# Editing a minibinder against an Emticicia cupin

The target is a cupin domain-containing protein from Emticicia.

Target sequence: MEKVALIRESVKTNKGKRTVIESEFAAGASIPLHYHRKFDKTFEVLEGEIRIWNGNEELVLKAGESATVKKDMVHTYQIGNSKVILKTTLEPGSLCFENAIKVMQGIHKDGEKGDLNTIENNNMVYMAIISKLTDSNFMGEAGATLETFLLSEEGKQVMYVQNELLEKYGEI

Starting binder: MKNFLADLIELIKYFIYMFFGVSEDESDLVKELLEEFRDLVDEYDDDDDDDFDIDDFFKLIRKFFKEFLRKLAKYRRKKKK

In silico complex, binder last:
Amino acid sequence: MEKVALIRESVKTNKGKRTVIESEFAAGASIPLHYHRKFDKTFEVLEGEIRIWNGNEELVLKAGESATVKKDMVHTYQIGNSKVILKTTLEPGSLCFENAIKVMQGIHKDGEKGDLNTIENNNMVYMAIISKLTDSNFMGEAGATLETFLLSEEGKQVMYVQNELLEKYGEI
Amino acid sequence: MKNFLADLIELIKYFIYMFFGVSEDESDLVKELLEEFRDLVDEYDDDDDDDFDIDDFFKLIRKFFKEFLRKLAKYRRKKKK
Repeated sequence: MEKVALIRESVKTNKGKRTVIESEFAAGASIPLHYHRKFDKTFEVLEGEIRIWNGNEELVLKAGESATVKKDMVHTYQIGNSKVILKTTLEPGSLCFENAIKVMQGIHKDGEKGDLNTIENNNMVYMAIISKLTDSNFMGEAGATLETFLLSEEGKQVMYVQNELLEKYGEI
Repeated sequence: MKNFLADLIELIKYFIYMFFGVSEDESDLVKELLEEFRDLVDEYDDDDDDDFDIDDFFKLIRKFFKEFLRKLAKYRRKKKK
């Protein structure tokens, strides 16, 4: 999520039923093939156009259109030459996903102040943490690389650093 | 091999967009830097094709992020002029 992502509805206000996030996706943004184990994810395009591959189905969603990716379904998306404003709904909601949003916003905000040292030295650790918090299970070599990293010496820091990020930016 | 690199480049690109808030005018810089990284990894893989050393690969990724952050910061300072 390139710019401010807004949590419009939190598990804390709806007994865990959903998480609703409104966010802006920059032109050219994409994500590797992945799936979620714990929630369904509905994309609703508010502005722009997004291309989504969900299983064997390719969809192009324009403003006012939506599609749902069920848990365990392998999917990806690609943003073209223009930004997209997207409303993303998770059902059931995910406090971990909401915390990942807060962590990413915190890292981005600190980066605007010139404080990039932690991301520079912890890049794979942060990538692993955000993948875990968002329940993003990447396919292929992206997934294999993250799994192998978690077994490495550097990967041993993941739980400690995750706790620090959640204390700093997130909610318990 | 080519699918390995493509998957990894897409993962790195995803996190760059998430962590740093890439603006529209910065997307070409990001693309250029990712192409340089791809070339570097291709050179590494061609020279060491019998054994994949994942620890060396993690070092390349860290080195890339360090260089990327330096160039992005420089680019952003020039934009303010």

All structures and binding outcomes here come from computation, and none has been measured.

## The start of the first helix

Round 1 applies D7R and L11K to the starting design, our first template, and the variant underperforms it in silico by a wide margin. In the template, binder Asp7 hydrogen-bonds to the backbone of target Glu141, while Leu11 nestles among the target's Pro32, Met127, Phe138, Ala142 and Leu146. The variant cannot be placed reliably on the target, so its contacts are unknown. Burying a charged lysine among nonpolar groups is a plausible cause, though Arg7 may share the blame.

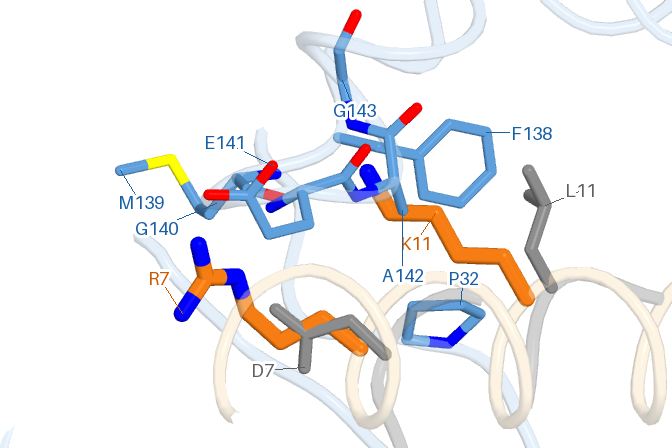
D7R and L11K are laid onto the earlier pose near target Pro32, Phe138, Glu141 and Ala142, with old side chains gray, new ones orange and target residues blue. Only one of the repeated predictions is pictured each time, with dashes for its possible hydrogen bonds; only those that persist from model to model count as bonds in the text.

## The third helix

Round 2 tries R62K, which performs about as well as the template in silico. Lysine keeps the arginine's salt bridge to target Glu154 and also touches target Met124, so either positive side chain appears to serve. The template stays.

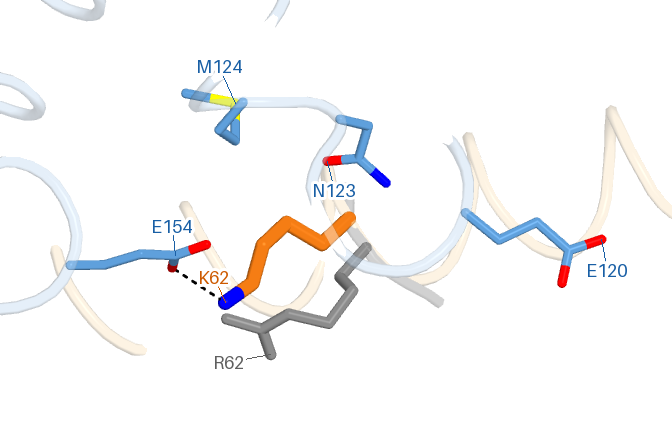
R62K is shown with target Glu120, Asn123, Met124 and Glu154.

In round 3, K66A leaves predicted binding essentially unchanged and is not kept. Binder Lys66 rests against target Glu120 without a salt bridge, and alanine still reaches that residue. The lysine's charged tip seems to add little.

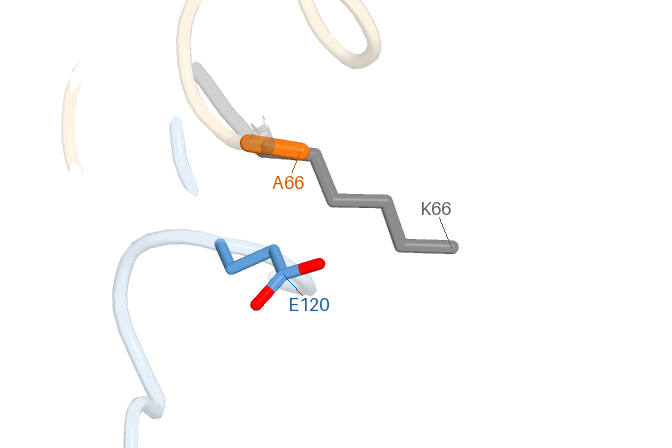
K66A is shown beside target Glu120.

## The end of the first helix and its neighbors

Round 4 combines Y14W and F19M, and the pair outperforms the template in silico. Binder Trp14 keeps the tyrosine's contacts with target Ile31, Pro32 and Phe138, and its larger ring also reaches Ile130. Met19 holds on to target Met104 and Ile107 but gives up Ile119, Tyr126 and Ile130, while binder Phe15 shifts from Ile130 toward Tyr126. The nonpolar side chains may now share this surface more comfortably, although neither edit can be credited alone. Both enter the template.

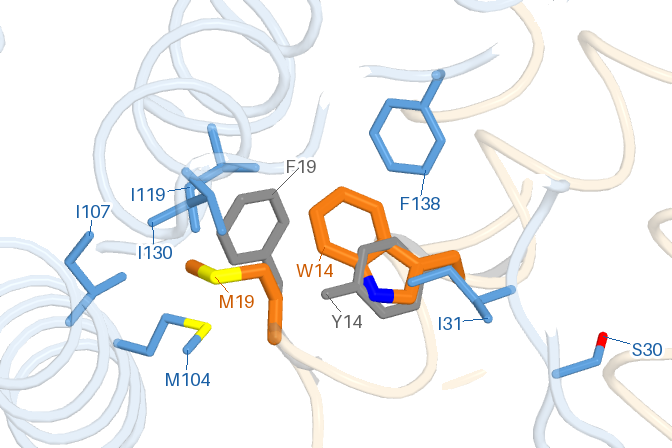
Y14W and F19M are shown with target Ile31, Met104, Ile107, Ile119, Ile130 and Phe138.

E24H and L69I, in round 5, match the template in silico. In the binder's second helix, Glu24 only grazes the target, whereas histidine lies against target Ala27, Ser82 and Lys83. In the third helix, Ile69 retains the contact with target Glu120 and adds Leu116. Extra contact brings no predicted gain here, and both edits are dropped.

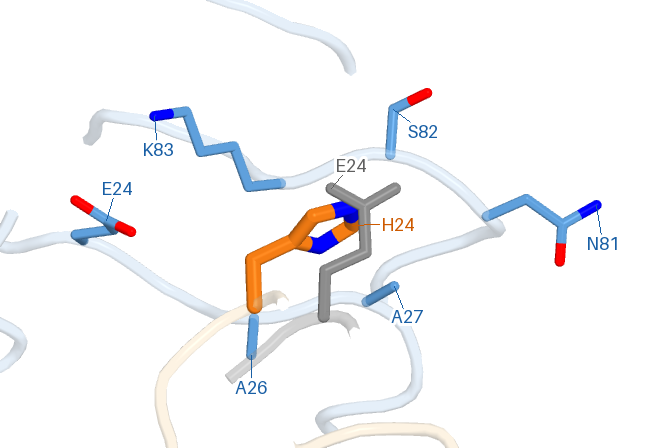
E24H is shown with target Ala27, Asn81, Ser82 and Lys83.

## The first helix opposite target Tyr126

Round 6 pairs F15L with R62K, and the result underperforms severely in silico. Binder Phe15 spans target Ile119, Tyr126 and Met127; leucine keeps Met127 and meets Asn123 but loses the other partners. Lys62 preserves the salt bridge and was harmless alone, so suspicion falls on the missing ring.

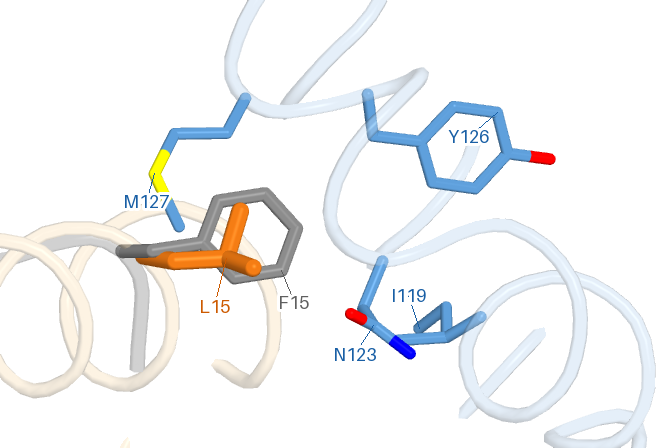
F15L is shown with target Ile119, Asn123, Tyr126 and Met127.

With K13M and F15M, round 7 also heavily underperforms the template in silico. Binder Lys13 hydrogen-bonds to target Ser30 and the backbone of Gly28, which methionine's side chain cannot do. Met15, like leucine, touches target Asn123 and Met127 but misses Ile119 and Tyr126. Either loss could matter.

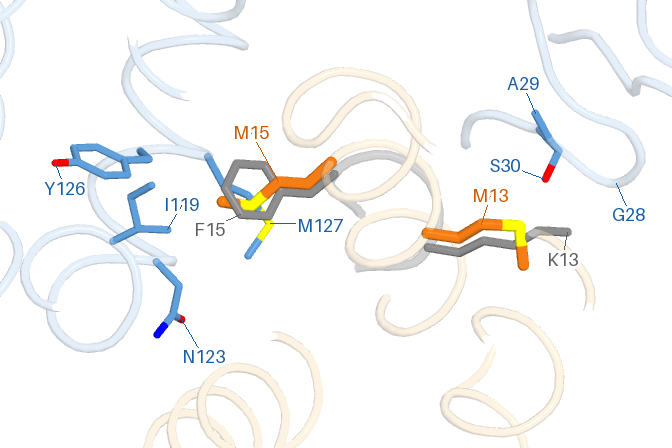
K13M and F15M are shown with target Gly28, Ser30, Ile119, Asn123, Tyr126 and Met127.

Round 8 makes the single edit F15T, which underperforms in silico by a large margin. Of phenylalanine's target partners, the small threonine retains only Met127. Binder Met19 picks up target Tyr126, as in the previous two rounds, but evidently cannot compensate. Position 15 alone is thus enough to undermine the modelled interface, and none of these three variants is kept.

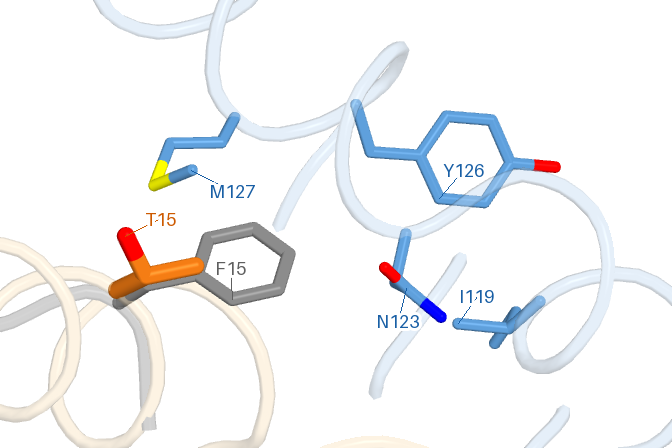
F15T is shown with target Ile119, Asn123, Tyr126 and Met127.

In round 9, F15Y outperforms the template in silico. Tyrosine gives up target Ile119 but stays against Tyr126 and Met127, and it both touches and hydrogen-bonds to Asn123. Across the variants, this site seems to want an aromatic ring that reaches target Tyr126, with the hydroxyl offering a polar bonus. Tyr15 joins the template.

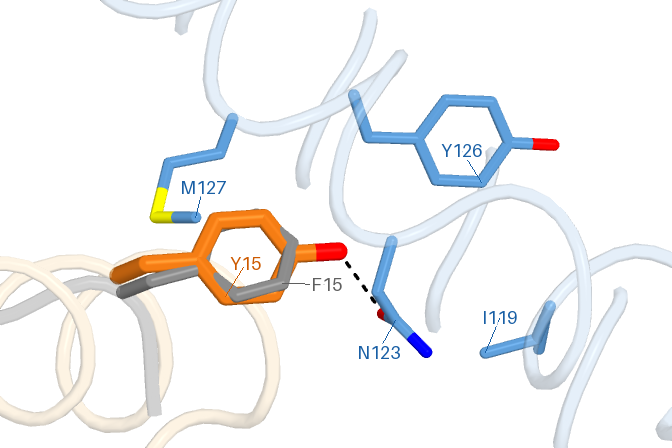
F15Y is shown with target Ile119, Asn123, Tyr126 and Met127.

## The edges of the interface

Round 10 brings F4L and Y17H, with no clear change in silico. Binder Leu4 leans on target Glu141 just as phenylalanine does. Tyr17 covers target Ala26, Gly28 and Ala29 and hydrogen-bonds to the Ala27 backbone, while histidine keeps only Ala29. Binder Glu24 gains hydrogen bonds to the backbone of target Ala27 and Lys83, perhaps offsetting that loss. The template is unchanged.

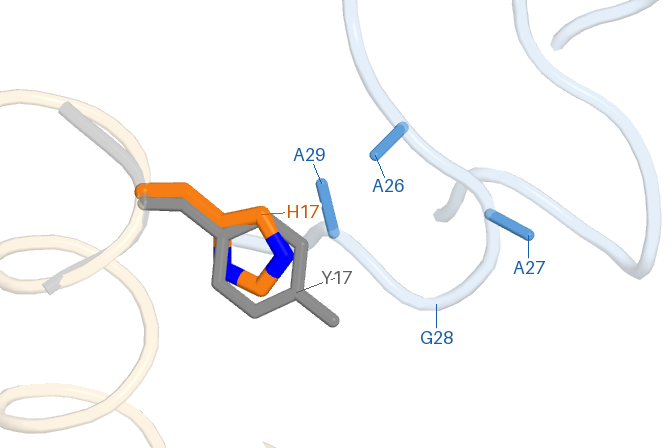
Y17H is shown with target Ala26, Ala27, Gly28 and Ala29.

N3A, the edit in round 11, ties with the template in silico and is set aside. Binder position 3 lies in a loop, where neither asparagine nor alanine makes lasting contact with the target.

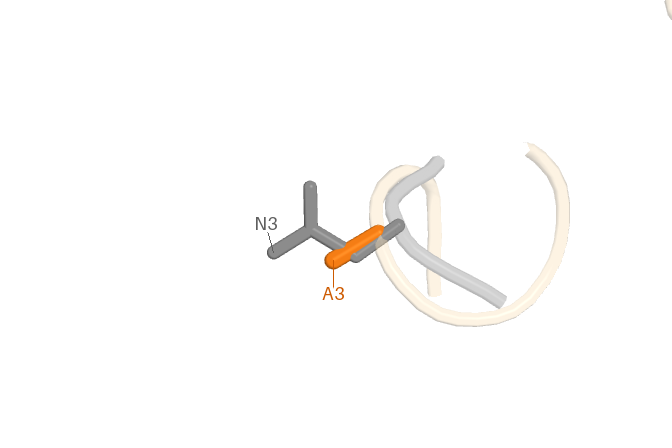
N3A is shown with no target residue close enough to draw.

Round 12 joins E24D to R62K, and this variant outperforms the template in silico. Where binder Glu24 merely brushes target Ala27 and Asn81, the shorter aspartate hydrogen-bonds to the backbone of Ala27 and Lys83 and rests against Lys83. Lys62 keeps the salt bridge to target Glu154. Since R62K alone was neutral on an earlier template, Asp24 is the likelier contributor. Glutamate made similar bonds in round 10 without a net gain, so aspartate's advantage may lie in having less flexibility to surrender. Both edits are carried forward.

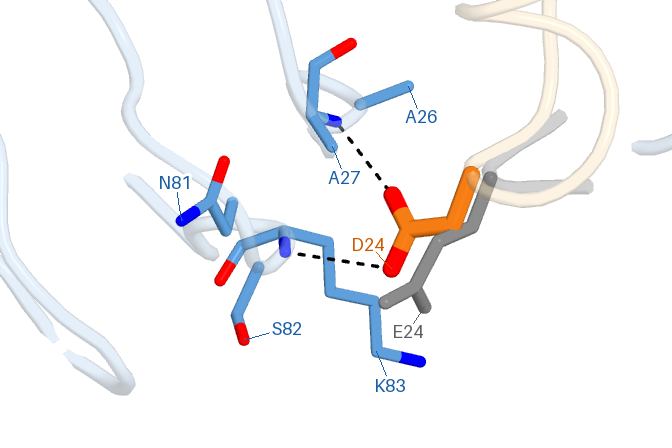
E24D is shown with target Ala26, Ala27, Asn81, Ser82 and Lys83.

## Nonpolar positions in the first and third helices

Round 13 tests F20L, which underperforms in silico and is discarded. Both side chains at binder position 20 touch target Ile119, so the contacts do not explain the drop. A broad, flat ring may simply cover that spot better.

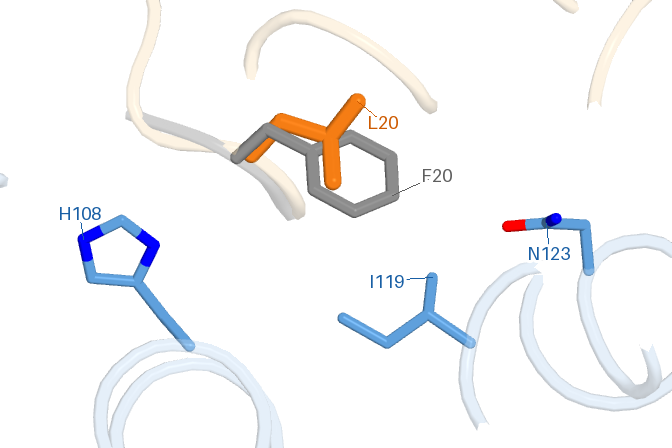
F20L is shown with target His108, Ile119 and Asn123.

Together, L8V and I54M outperform the template in silico in round 14. Their partners stay the same: binder position 8 meets target Thr145, and position 54 meets target Thr148. A smaller valine and a more flexible methionine might fit this target helix better, but the contacts show no clear reason, and the two effects cannot be separated. Both become part of the template.

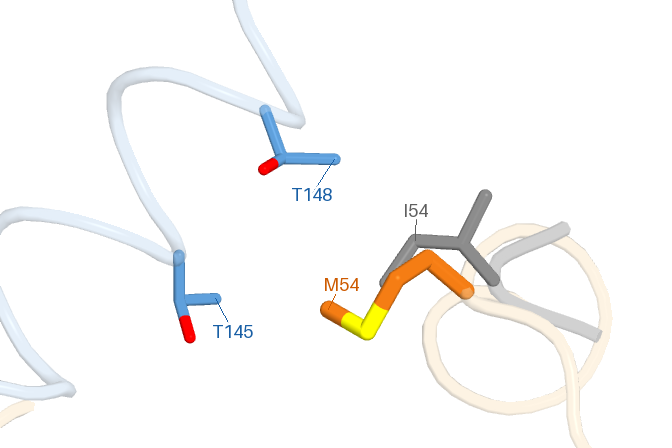
I54M is shown with target Thr145 and Thr148.

## Around the rim

Round 15 combines N3A with Y17H and comes out level with the template in silico. Binder Ala3 remains away from the target, and His17 again keeps only target Ala29. Binder Ser27 now hydrogen-bonds to the target Ala27 backbone, possibly standing in for the tyrosine. Neither edit is adopted.

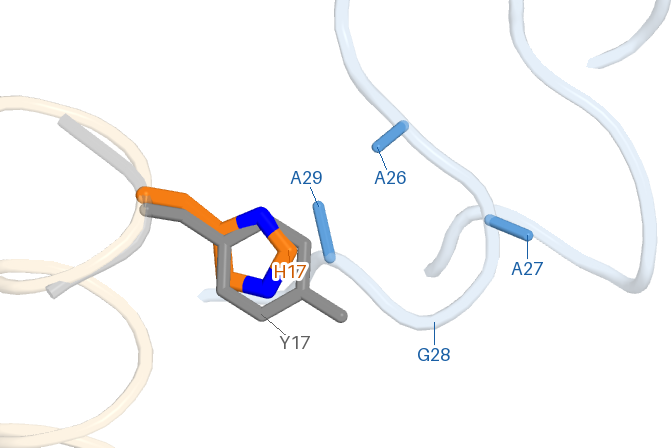
Y17H is shown beside target Ala26, Ala27, Gly28 and Ala29.

In round 16, the variant carrying E26P and K66V underperforms in silico. Binder position 26 has no stable target contact before or after, and Val66 still touches target Glu120. However, binder Asp24 loses its hold on target Lys83 and its packing against Ala27. Proline may distort the second helix and displace that aspartate, though valine, itself a poor helix former, could also contribute. The template stays.

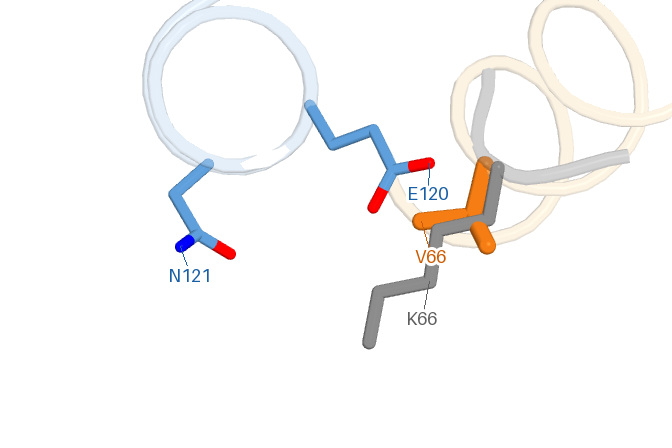
K66V is shown with target Glu120 and Asn121.

Round 17 takes F4L alone, and it neither outperforms nor underperforms the template in silico. Leucine preserves the contact with target Glu141, suggesting that binder position 4 needs no ring. The edit is not retained.

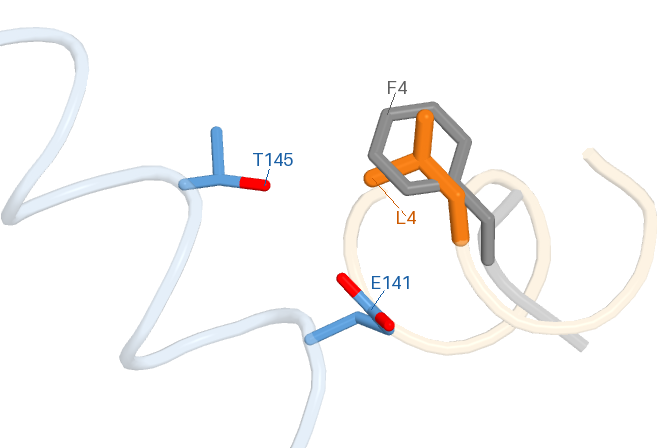
F4L is shown with target Glu141 and Thr145.

F4L and Y17H return together in round 18 and run even with the template in silico. Binder Leu4 still meets target Glu141, while His17 gives up target Ala26, Gly28 and the hydrogen bond to Ala27. This time no replacement bond appears, so tyrosine's extra contacts seem dispensable. The template stands.

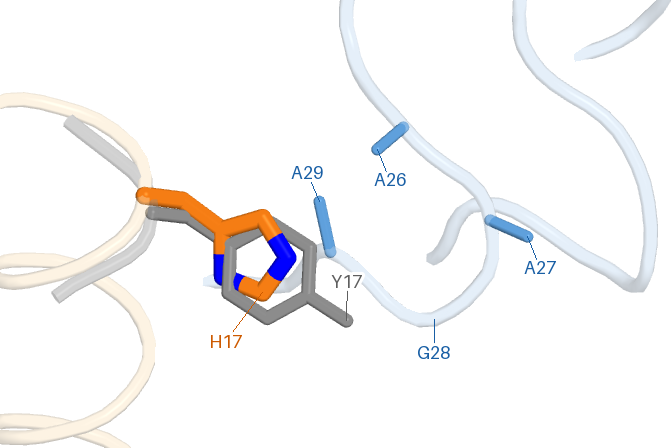
Y17H is shown next to the target loop from Ala26 to Ala29.

## What this target wants

The best design is the round 14 template, which carries L8V, Y14W, F15Y, F19M, E24D, I54M and R62K. It far outperforms the starting binder in silico, and its interface is predicted with confidence.

Final binder: MKNFLADVIELIKWYIYMMFGVSDDESDLVKELLEEFRDLVDEYDDDDDDDFDMDDFFKLIKKFFKEFLRKLAKYRRKKKK

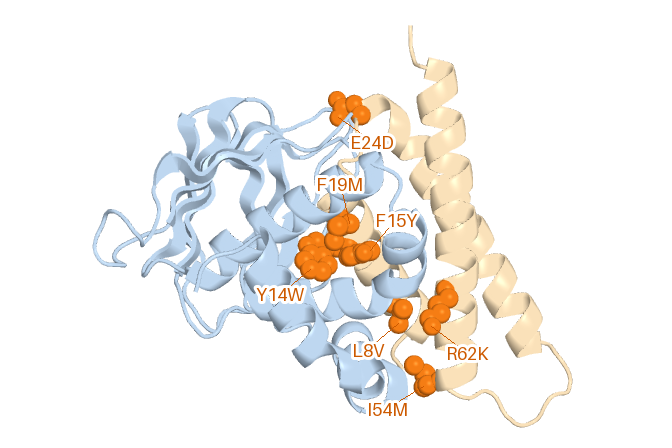
The final complex is shown with the target pale blue, the binder pale orange and the side chains that differ from the start as orange spheres.

The predictions favor a largely nonpolar face on the binder's first helix. The clearest preference is for an aromatic ring at position 15, best of all a tyrosine that lies against target Tyr126 and Met127 and hydrogen-bonds to Asn123. Leu11 occupies the nonpolar site around target Phe138, and phenylalanine is preferred to leucine at position 20, against target Ile119. Trp14 with Met19, and Val8 with Met54, are favored as pairs.

Around this core, the models favor a short acidic side chain at binder position 24, facing the backbone of target Ala27 and Lys83. They accept either lysine or arginine at position 62, opposite target Glu154. Binder positions 3, 4 and 17 tolerate the substitutions tried, and position 66 accepts alanine.

Above all, the predictions argue against removing the ring at binder position 15. On evidence from paired edits only, they also discourage positive charges at positions 7 and 11, giving up the hydrogen bonds of Lys13, and combining proline at 26 with valine at 66.